# Shaping a minibinder against FliJ

The target was FliJ from a Latescibacteria bacterium, a helical protein of the flagellar export machinery. The site was a helical surface where tyrosines lay among small aliphatic and charged side chains.

The target sequence, possibly a single domain, was: MRAFRFKLERVLQVRRLQEDLQREAFWKAQRDLDDAKEYLRALQEEFVKYKELLRSRRSGEAEAHEVLSYERYLDYLHTAIERQRQVVDRLRAQLEEHRRALHEAVRKRQVLERLKERQEDAYRRYKNKVFQNFLDEVGSRTDLRREDICGM

The starting binder, 70 residues long, was: MAEELIREILAEFREALAREGGSLDPIEFFRRFMRILDEEGVGPEEREELFPEMLRLFFELRRRARRRRR

Modelled complex:
Amino acid sequence: MRAFRFKLERVLQVRRLQEDLQREAFWKAQRDLDDAKEYLRALQEEFVKYKELLRSRRSGEAEAHEVLSYERYLDYLHTAIERQRQVVDRLRAQLEEHRRALHEAVRKRQVLERLKERQEDAYRRYKNKVFQNFLDEVGSRTDLRREDICGM
Amino acid sequence: MAEELIREILAEFREALAREGGSLDPIEFFRRFMRILDEEGVGPEEREELFPEMLRLFFELRRRARRRRR
Repeated sequence: MRAFRFKLERVLQVRRLQEDLQREAFWKAQRDLDDAKEYLRALQEEFVKYKELLRSRRSGEAEAHEVLSYERYLDYLHTAIERQRQVVDRLRAQLEEHRRALHEAVRKRQVLERLKERQEDAYRRYKNKVFQNFLDEVGSRTDLRREDICGM
Repeated sequence: MAEELIREILAEFREALAREGGSLDPIEFFRRFMRILDEEGVGPEEREELFPEMLRLFFELRRRARRRRR
């Protein structure tokens, strides 16, 4: 009696590899987004910090040139924050693209997994039927008798 | 051209971070960045294009320097 062989086994293995590659790409995209969000938060905290420092320096003994330096820095920092928001938005969109690609790769692999499982089950049922027919043939030659329901 | 200028500015920041033990304040980075751009004759529009990238790289360099201290 021959072992079960799935005709599409090579295609299934390729789809498993493709799923693994897409999973790695998704994880990288998630890390890139998380890093970008962390940097955006750091810039926003820096902006709040120096805005408060500027308020304190304006009311204190600070030189005009020092106050102007803080003001220029905050202006440039605001630009950096806006650009980092755009980076975060782009990376969020890229993450969604990778998520969709991973979901599609998973689905493609699952289709072949379910097909393989159905064929294995059908083969096992067929093999069991063949073996049961053999047992019935042997039983009829030896005139064996048994109750179909035990302990009724 | 922009790549060569970025390289020069990064070299300056690496040296400054090494000299000051990785504790260089971001506003000191800003002052040094503006000084270098003044010396190179970089216009205000180009500075606004360069600053976000340079600040990002500075934060990355400082983060790495602080991690090594811990």

All the structures and effects here came from prediction rather than measurement, and real binding may differ.

The binder began with its second and third helices against the target. Each round tested replacements in the binder on the best design so far, the incumbent.

## Round 1: p.Ile6Leu

With p.Ile6Leu, the modelled interaction got weaker. Ile6, in the binder's first helix, had no lasting contact with the target, yet the leucine variant could not be placed with confidence. The contacts offered no explanation, and the starting design stayed.

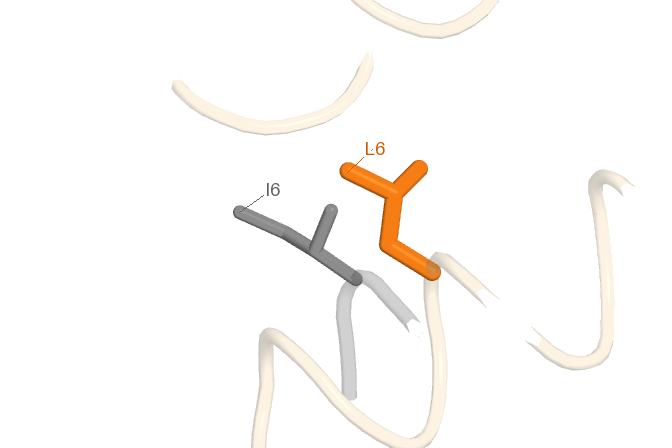
Close-up of p.Ile6Leu with no target residue near enough to draw; in the close-ups, old side chains are gray, new ones orange and target residues blue. Dashes in these pictures mark polar contacts in a single prediction; some don't hold up in repeat predictions, and the text doesn't count them.

## Round 2: p.Leu5Ile

With p.Leu5Ile, the modelled interaction got stronger, and this design became the incumbent. Neither side chain at this first-helix position engaged the target steadily, and the binder's Asp25 lost its hydrogen bond to target Tyr50. Any benefit was presumably indirect, perhaps through packing within the binder.

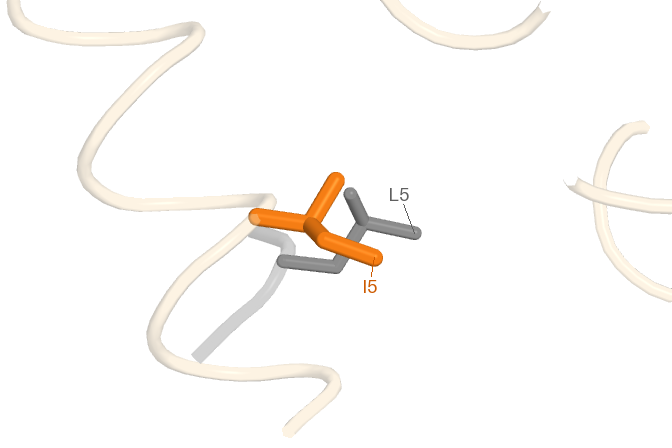
Close-up of p.Leu5Ile, with no target residue within drawing distance.

## Round 3: p.Asp25Tyr + p.Arg47Leu

The pair p.Asp25Tyr + p.Arg47Leu made the modelled interaction far weaker. Asp25, in a binder loop, had grazed the target's Lys49 and Tyr50. Arg47, in the third helix, had rested on target Tyr76, close to the like-charged Arg72. Removing that repulsion might have helped, but no reliable pose emerged, and neither replacement could be blamed alone.

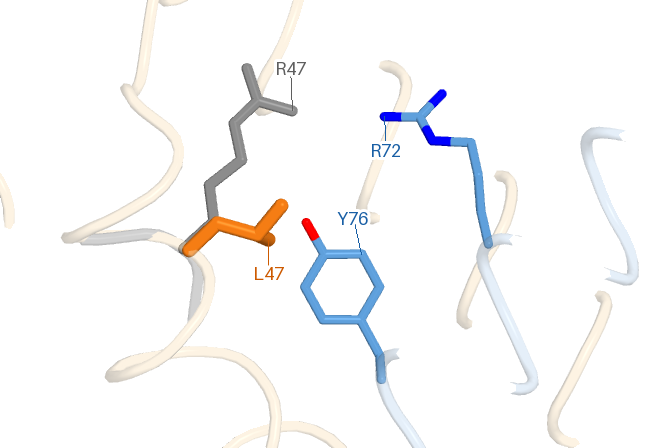
Close-up of p.Arg47Leu with target Arg72 and Tyr76.

## Round 4: p.Arg47Met + p.Phe59Glu

The modelled interaction was far weaker with p.Arg47Met + p.Phe59Glu. Methionine removed the positive charge near target Arg72, while glutamate displaced a third-helix ring that had lain against target Tyr39 and Ala42. A charge plausibly suited that greasy patch poorly, but the variant's placement was too uncertain to tell.

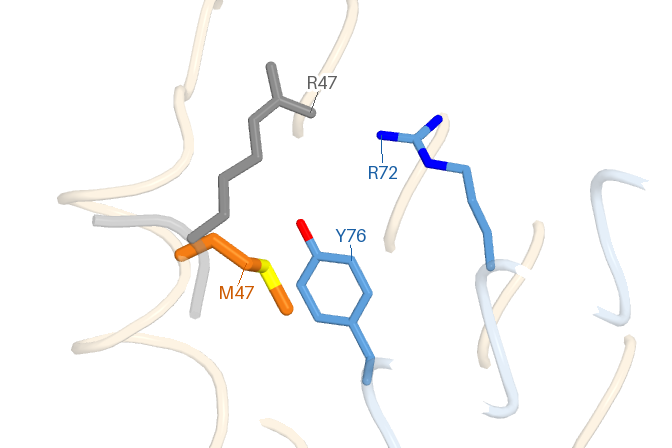
Close-up of p.Arg47Met, laid onto the earlier design's pose, with target Arg72 and Tyr76.

## Round 5: p.Pro26Leu + p.Phe30Tyr

Under p.Pro26Leu + p.Phe30Tyr, the modelled interaction became much weaker. In the binder's second helix, Pro26 had touched target Glu46, and Phe30 had nestled against target Arg72, Tyr73 and Tyr76. No dependable pose remained. Losing proline's rigidity or burying a new hydroxyl could each have been costly.

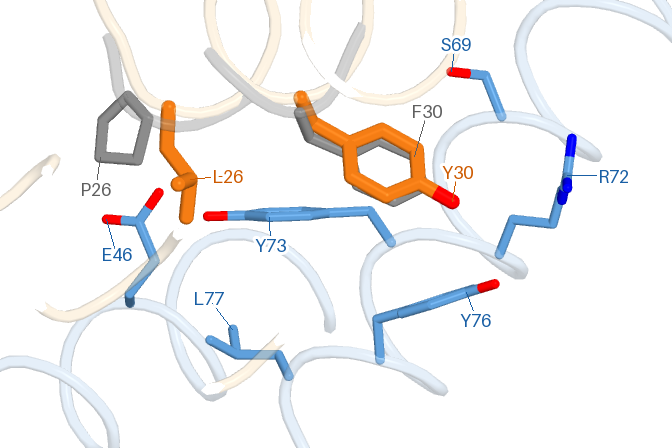
Close-up of p.Pro26Leu + p.Phe30Tyr, laid onto the earlier design's pose, with target Glu46, Ser69, Arg72, Tyr73, Tyr76 and Leu77.

## Round 6: p.Met34Asp + p.Phe51Ala

Together, p.Met34Asp + p.Phe51Ala strengthened the modelled interaction, and both were carried forward. Met34, in the second helix, had simply leaned on target Tyr76. Aspartate kept that contact, added a hydrogen bond to it, and packed against target Arg72 in a salt bridge. In the third helix, Phe51 had spanned target Tyr73, Tyr76 and Ala80, whereas alanine reached only Tyr76.

Nearby, the binder's Pro26 traded target Glu46 for Tyr50 and Tyr73, Ile27 gained target Ser69, and Phe30 left target Arg72. Better charge pairing and a less bulky fit may both have contributed.

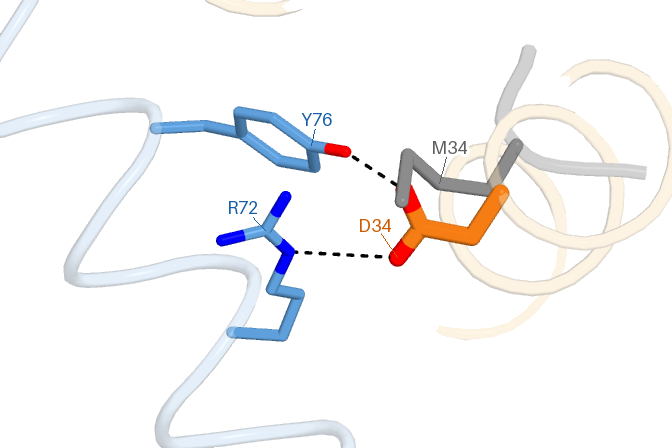
Close-up of p.Met34Asp with target Arg72 and Tyr76.

## Round 7: p.Phe59Ile + p.Arg62Lys

The replacements p.Phe59Ile + p.Arg62Lys weakened the modelled interaction. Phe59 by then lay among the target's Tyr39, Ala42, Leu43, Glu46 and Leu77; isoleucine retained only Tyr39 and Glu46. Further along the helix, Lys62 preserved arginine's salt bridge to target Glu46 but approached the positive target Lys49. The binder's Arg63 gained a bridge to target Glu38, while its Glu49 lost one to target Arg83. Thinner packing and charge repulsion were both plausible costs.

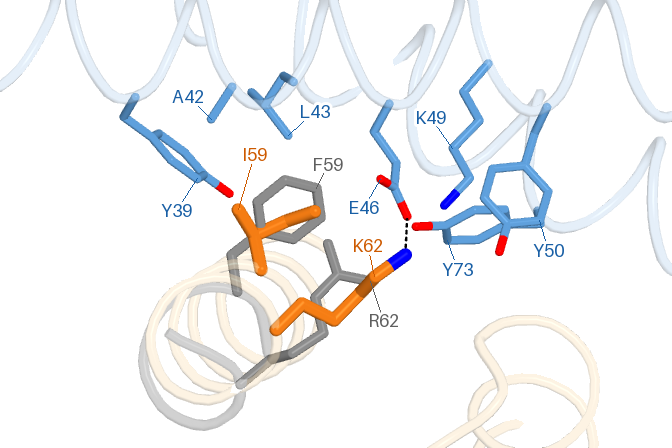
Close-up of p.Phe59Ile + p.Arg62Lys with target Tyr39, Ala42, Leu43, Glu46, Lys49, Tyr50 and Tyr73.

## Round 8: p.Phe30Leu + p.Asp34Asn

A far weaker modelled interaction followed p.Phe30Leu + p.Asp34Asn. Leucine still met target Tyr73 and Tyr76, though without an aromatic ring. Asparagine kept the hydrogen bond to Tyr76 but lost its packing and, being neutral, the salt bridge to target Arg72. The binder's Ile27 also left target Tyr50, and Phe33 left target Tyr76. The ring, the charge or both probably mattered.

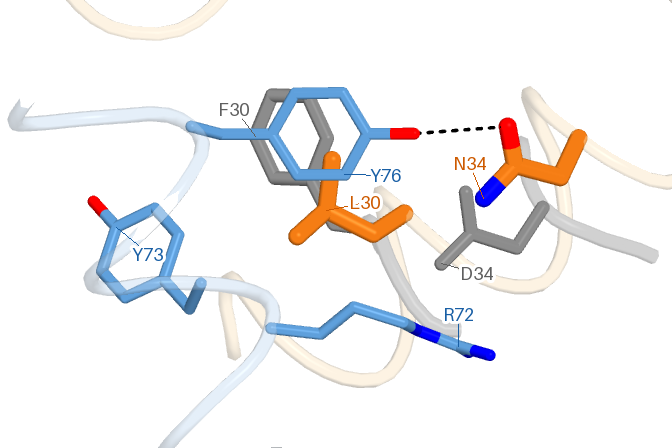
Close-up of p.Phe30Leu + p.Asp34Asn with target Arg72, Tyr73 and Tyr76.

## Round 9: p.Asp34Gly + p.Arg47Leu

With p.Asp34Gly + p.Arg47Leu, the modelled interaction weakened. Glycine, which tends to destabilize helices, gave up aspartate's salt bridge and hydrogen bond and merely brushed target Arg72. Leu47 removed a like charge and settled on target Tyr76, while contacts shifted elsewhere and the binder's Glu49 lost its bridge to target Arg83. As in round 8, the result was consistent with a useful role for Asp34.

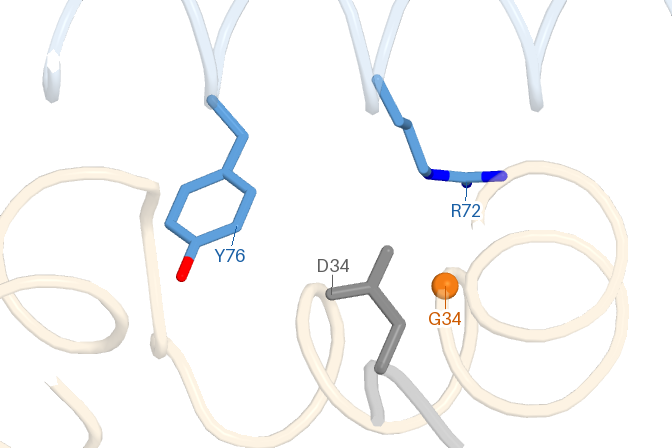
Close-up of p.Asp34Gly with target Arg72 and Tyr76.

## Round 10: p.Asp25Trp + p.Phe59Lys

The combination p.Asp25Trp + p.Phe59Lys left the modelled interaction much weaker, and the binder adopted a different pose. Lys59 lay against target Leu17, away from phenylalanine's former patch. Trp25 skimmed target Ala25 and His98, whereas aspartate had had no steady partner. As in round 4, a charge at binder position 59 was a suspect, but it had not been tested alone.

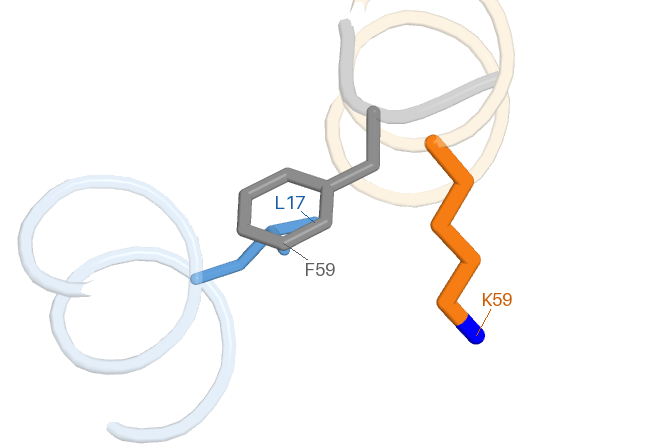
Close-up of p.Phe59Lys, with the old binder laid onto the new pose, showing target Leu17.

## Round 11: p.Phe33Trp + p.Phe59Met

The modelled interaction got weaker with p.Phe33Trp + p.Phe59Met. Phe33, in the second helix, had rested on target Tyr76; the larger tryptophan found no stable contact. Met59 kept target Tyr39, Ala42 and Glu46 but missed Leu43 and Leu77. The binder's Arg56 gained a hydrogen bond to target Gln84, its Arg66 neared target Lys49, and its Glu49 again lost the bridge to target Arg83. Either replacement might have loosened the packing.

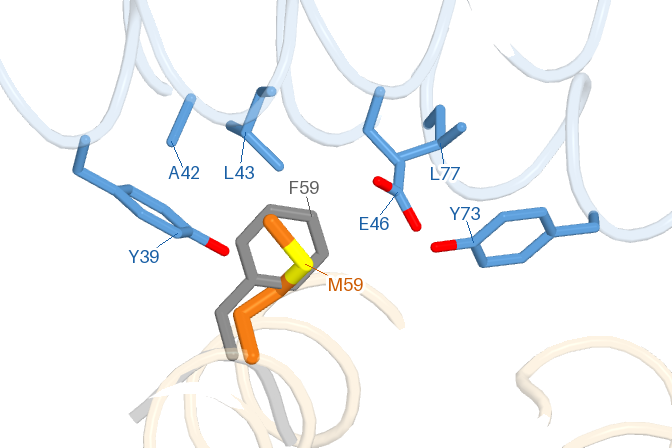
Close-up of p.Phe59Met with target Tyr39, Ala42, Leu43, Glu46, Tyr73 and Leu77.

## Round 12: p.Arg31Tyr + p.Arg47Lys

After p.Arg31Tyr + p.Arg47Lys, the modelled interaction was about the same, and the incumbent stayed. Arg31, in the second helix, had hydrogen-bonded to target Ser69, which tyrosine only grazed. Lys47 kept a positive charge beside target Arg72, and the binder's Leu55 shifted from target Leu43 to Tyr76. The bond to Ser69 appeared dispensable.

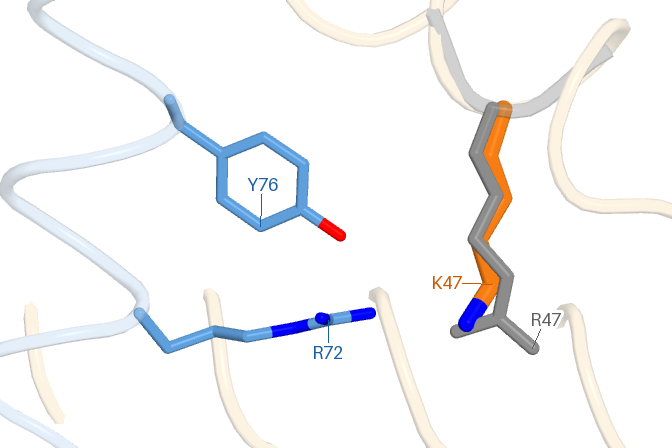
Close-up of p.Arg47Lys with target Arg72 and Tyr76.

## Round 13: p.Arg31Lys + p.Phe59Met

The pair p.Arg31Lys + p.Phe59Met left the modelled interaction essentially unchanged and was not kept. Lys31 lay against target Ser69 without the hydrogen bond. Met59 made the same contacts as in round 11, but this time the bridge from binder Glu49 to target Arg83 survived. A flexible hydrophobic side chain thus seemed tolerable here, pointing tentatively to Trp33 as the earlier liability.

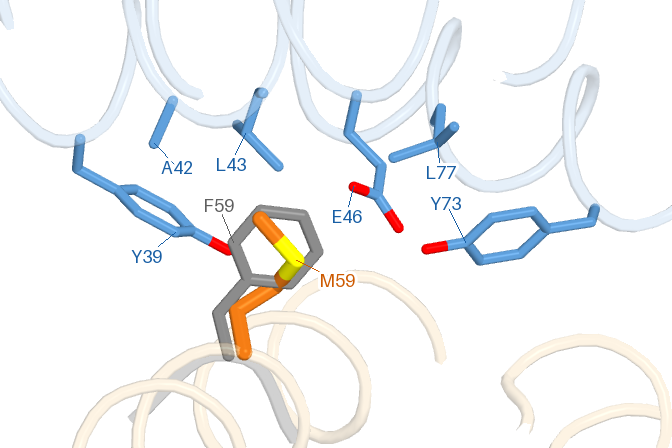
Close-up of p.Phe59Met with target Tyr39, Ala42, Leu43, Glu46, Tyr73 and Leu77.

## Round 14: p.Leu24Ala + p.Phe29Val

With p.Leu24Ala + p.Phe29Val, the modelled interaction grew stronger, and this design became the incumbent. Neither binder position 24, in the loop, nor 29, in the second helix, held a steady target contact before or after. Smaller side chains may have let the binder settle differently, but the interface contacts did not explain the gain.

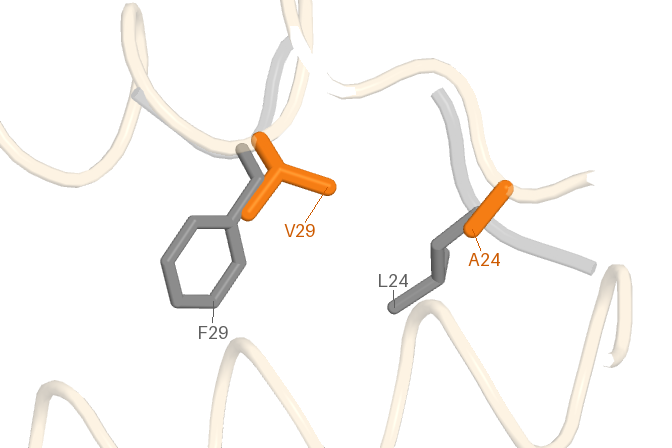
Close-up of p.Leu24Ala + p.Phe29Val, with no target residue close enough to draw.

## Round 15: p.Arg7Glu + p.Ile27Val

Little changed in the modelled interaction with p.Arg7Glu + p.Ile27Val, so the incumbent stayed. The charge reversal in the first helix involved no lasting target contact. In the second helix, valine kept isoleucine's partners, the target's Tyr50, Ser69, Tyr70 and Tyr73, while the binder's Arg66 drew near the like-charged target Lys49.

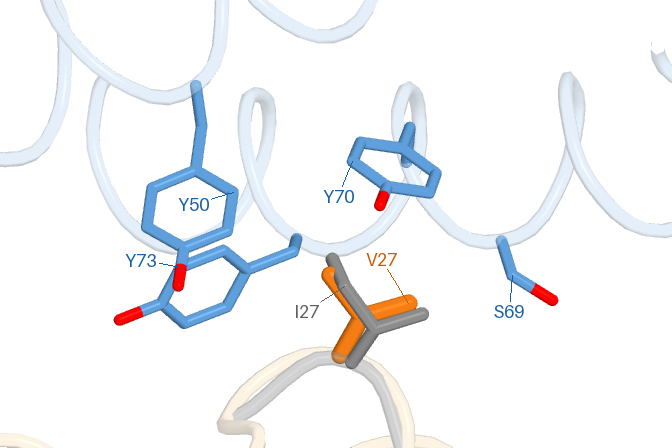
Close-up of p.Ile27Val with target Tyr50, Ser69, Tyr70 and Tyr73.

## Round 16: p.Ile27Val

On its own, p.Ile27Val left the modelled interaction about level and was not adopted. Valine again reached the same target residues, suggesting that this tyrosine-lined patch accepted either branched side chain. By comparison, p.Arg7Glu had apparently done little.

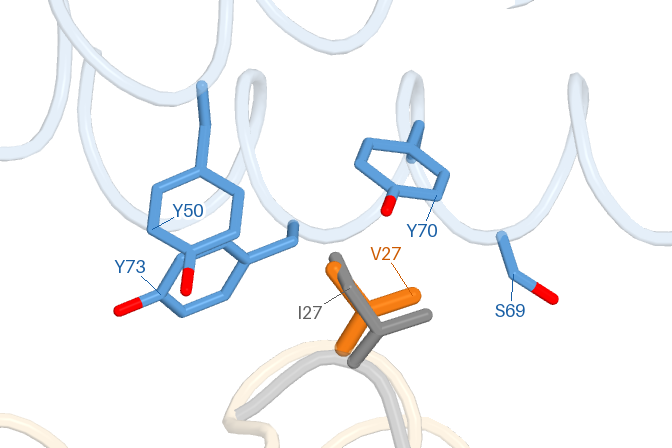
Close-up of p.Ile27Val with target Tyr50, Ser69, Tyr70 and Tyr73.

## Round 17: p.Asp25Glu + p.Arg56Leu

The modelled interaction became far weaker with p.Asp25Glu + p.Arg56Leu. Asp25 had only brushed target Tyr50. Arg56, in the third helix, had lain on target Tyr39, with a backbone hydrogen bond to it and another hydrogen bond to target Gln84. The variant had no trustworthy pose. Leucine lacked arginine's reach and polar tip, a plausible cause, though the loop replacement could not be excluded.

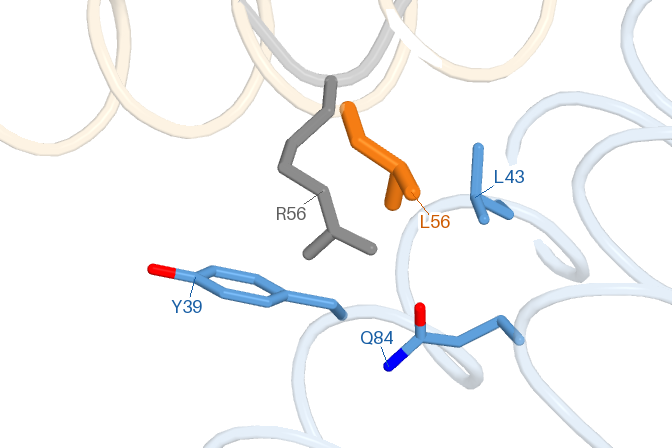
Close-up of p.Arg56Leu with target Tyr39, Leu43 and Gln84.

## The resulting design

The best design came from round 14 and carried p.Leu5Ile + p.Leu24Ala + p.Phe29Val + p.Met34Asp + p.Phe51Ala. Its modelled interaction was far stronger than the starting design's, and its interface was confidently predicted.

Its sequence was: MAEEIIREILAEFREALAREGGSADPIEVFRRFDRILDEEGVGPEEREELAPEMLRLFFELRRRARRRRR

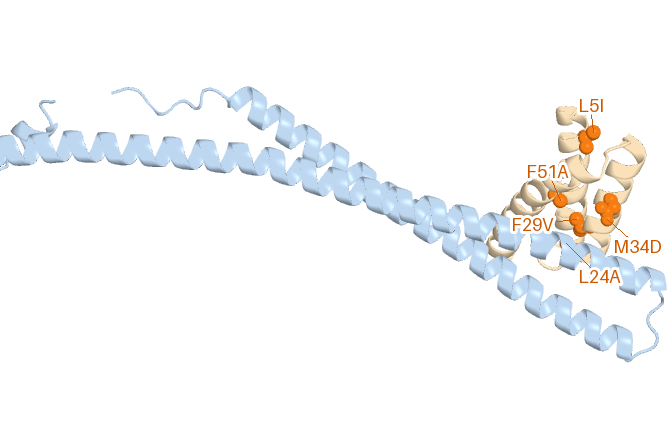
The whole final complex, with the target pale blue, the binder pale orange and side chains that differ from the start as orange spheres.

## What this target wanted from a binder

The predictions favored hydrophobic cover for the target's tyrosines. The binder's Pro26 and an isoleucine or valine at 27 covered the area around target Tyr50 and Tyr73, while Phe30, Phe33 and a small Ala51 met target Tyr76. Binder Pro52 and Leu55 extended the packing across target Ala80, Leu43 and Leu77. Beside target Tyr39, binder position 59 suited phenylalanine, with methionine apparently tolerated.

Around that core, the favored design paired polar groups: binder Asp34 with target Arg72 and Tyr76, binder Glu49 with target Arg83, binder Arg62 with target Glu46, and binder Arg56 with target Tyr39 and Gln84. Binder position 31 was forgiving, and positions away from the interface also mattered.

The predictions argued against a charge at binder position 59, tryptophan at 33, removing the acid at 34, and replacing Asp25, Pro26, Phe30 or Arg56. Each of those warnings came from paired replacements, so the individual causes remained inferences.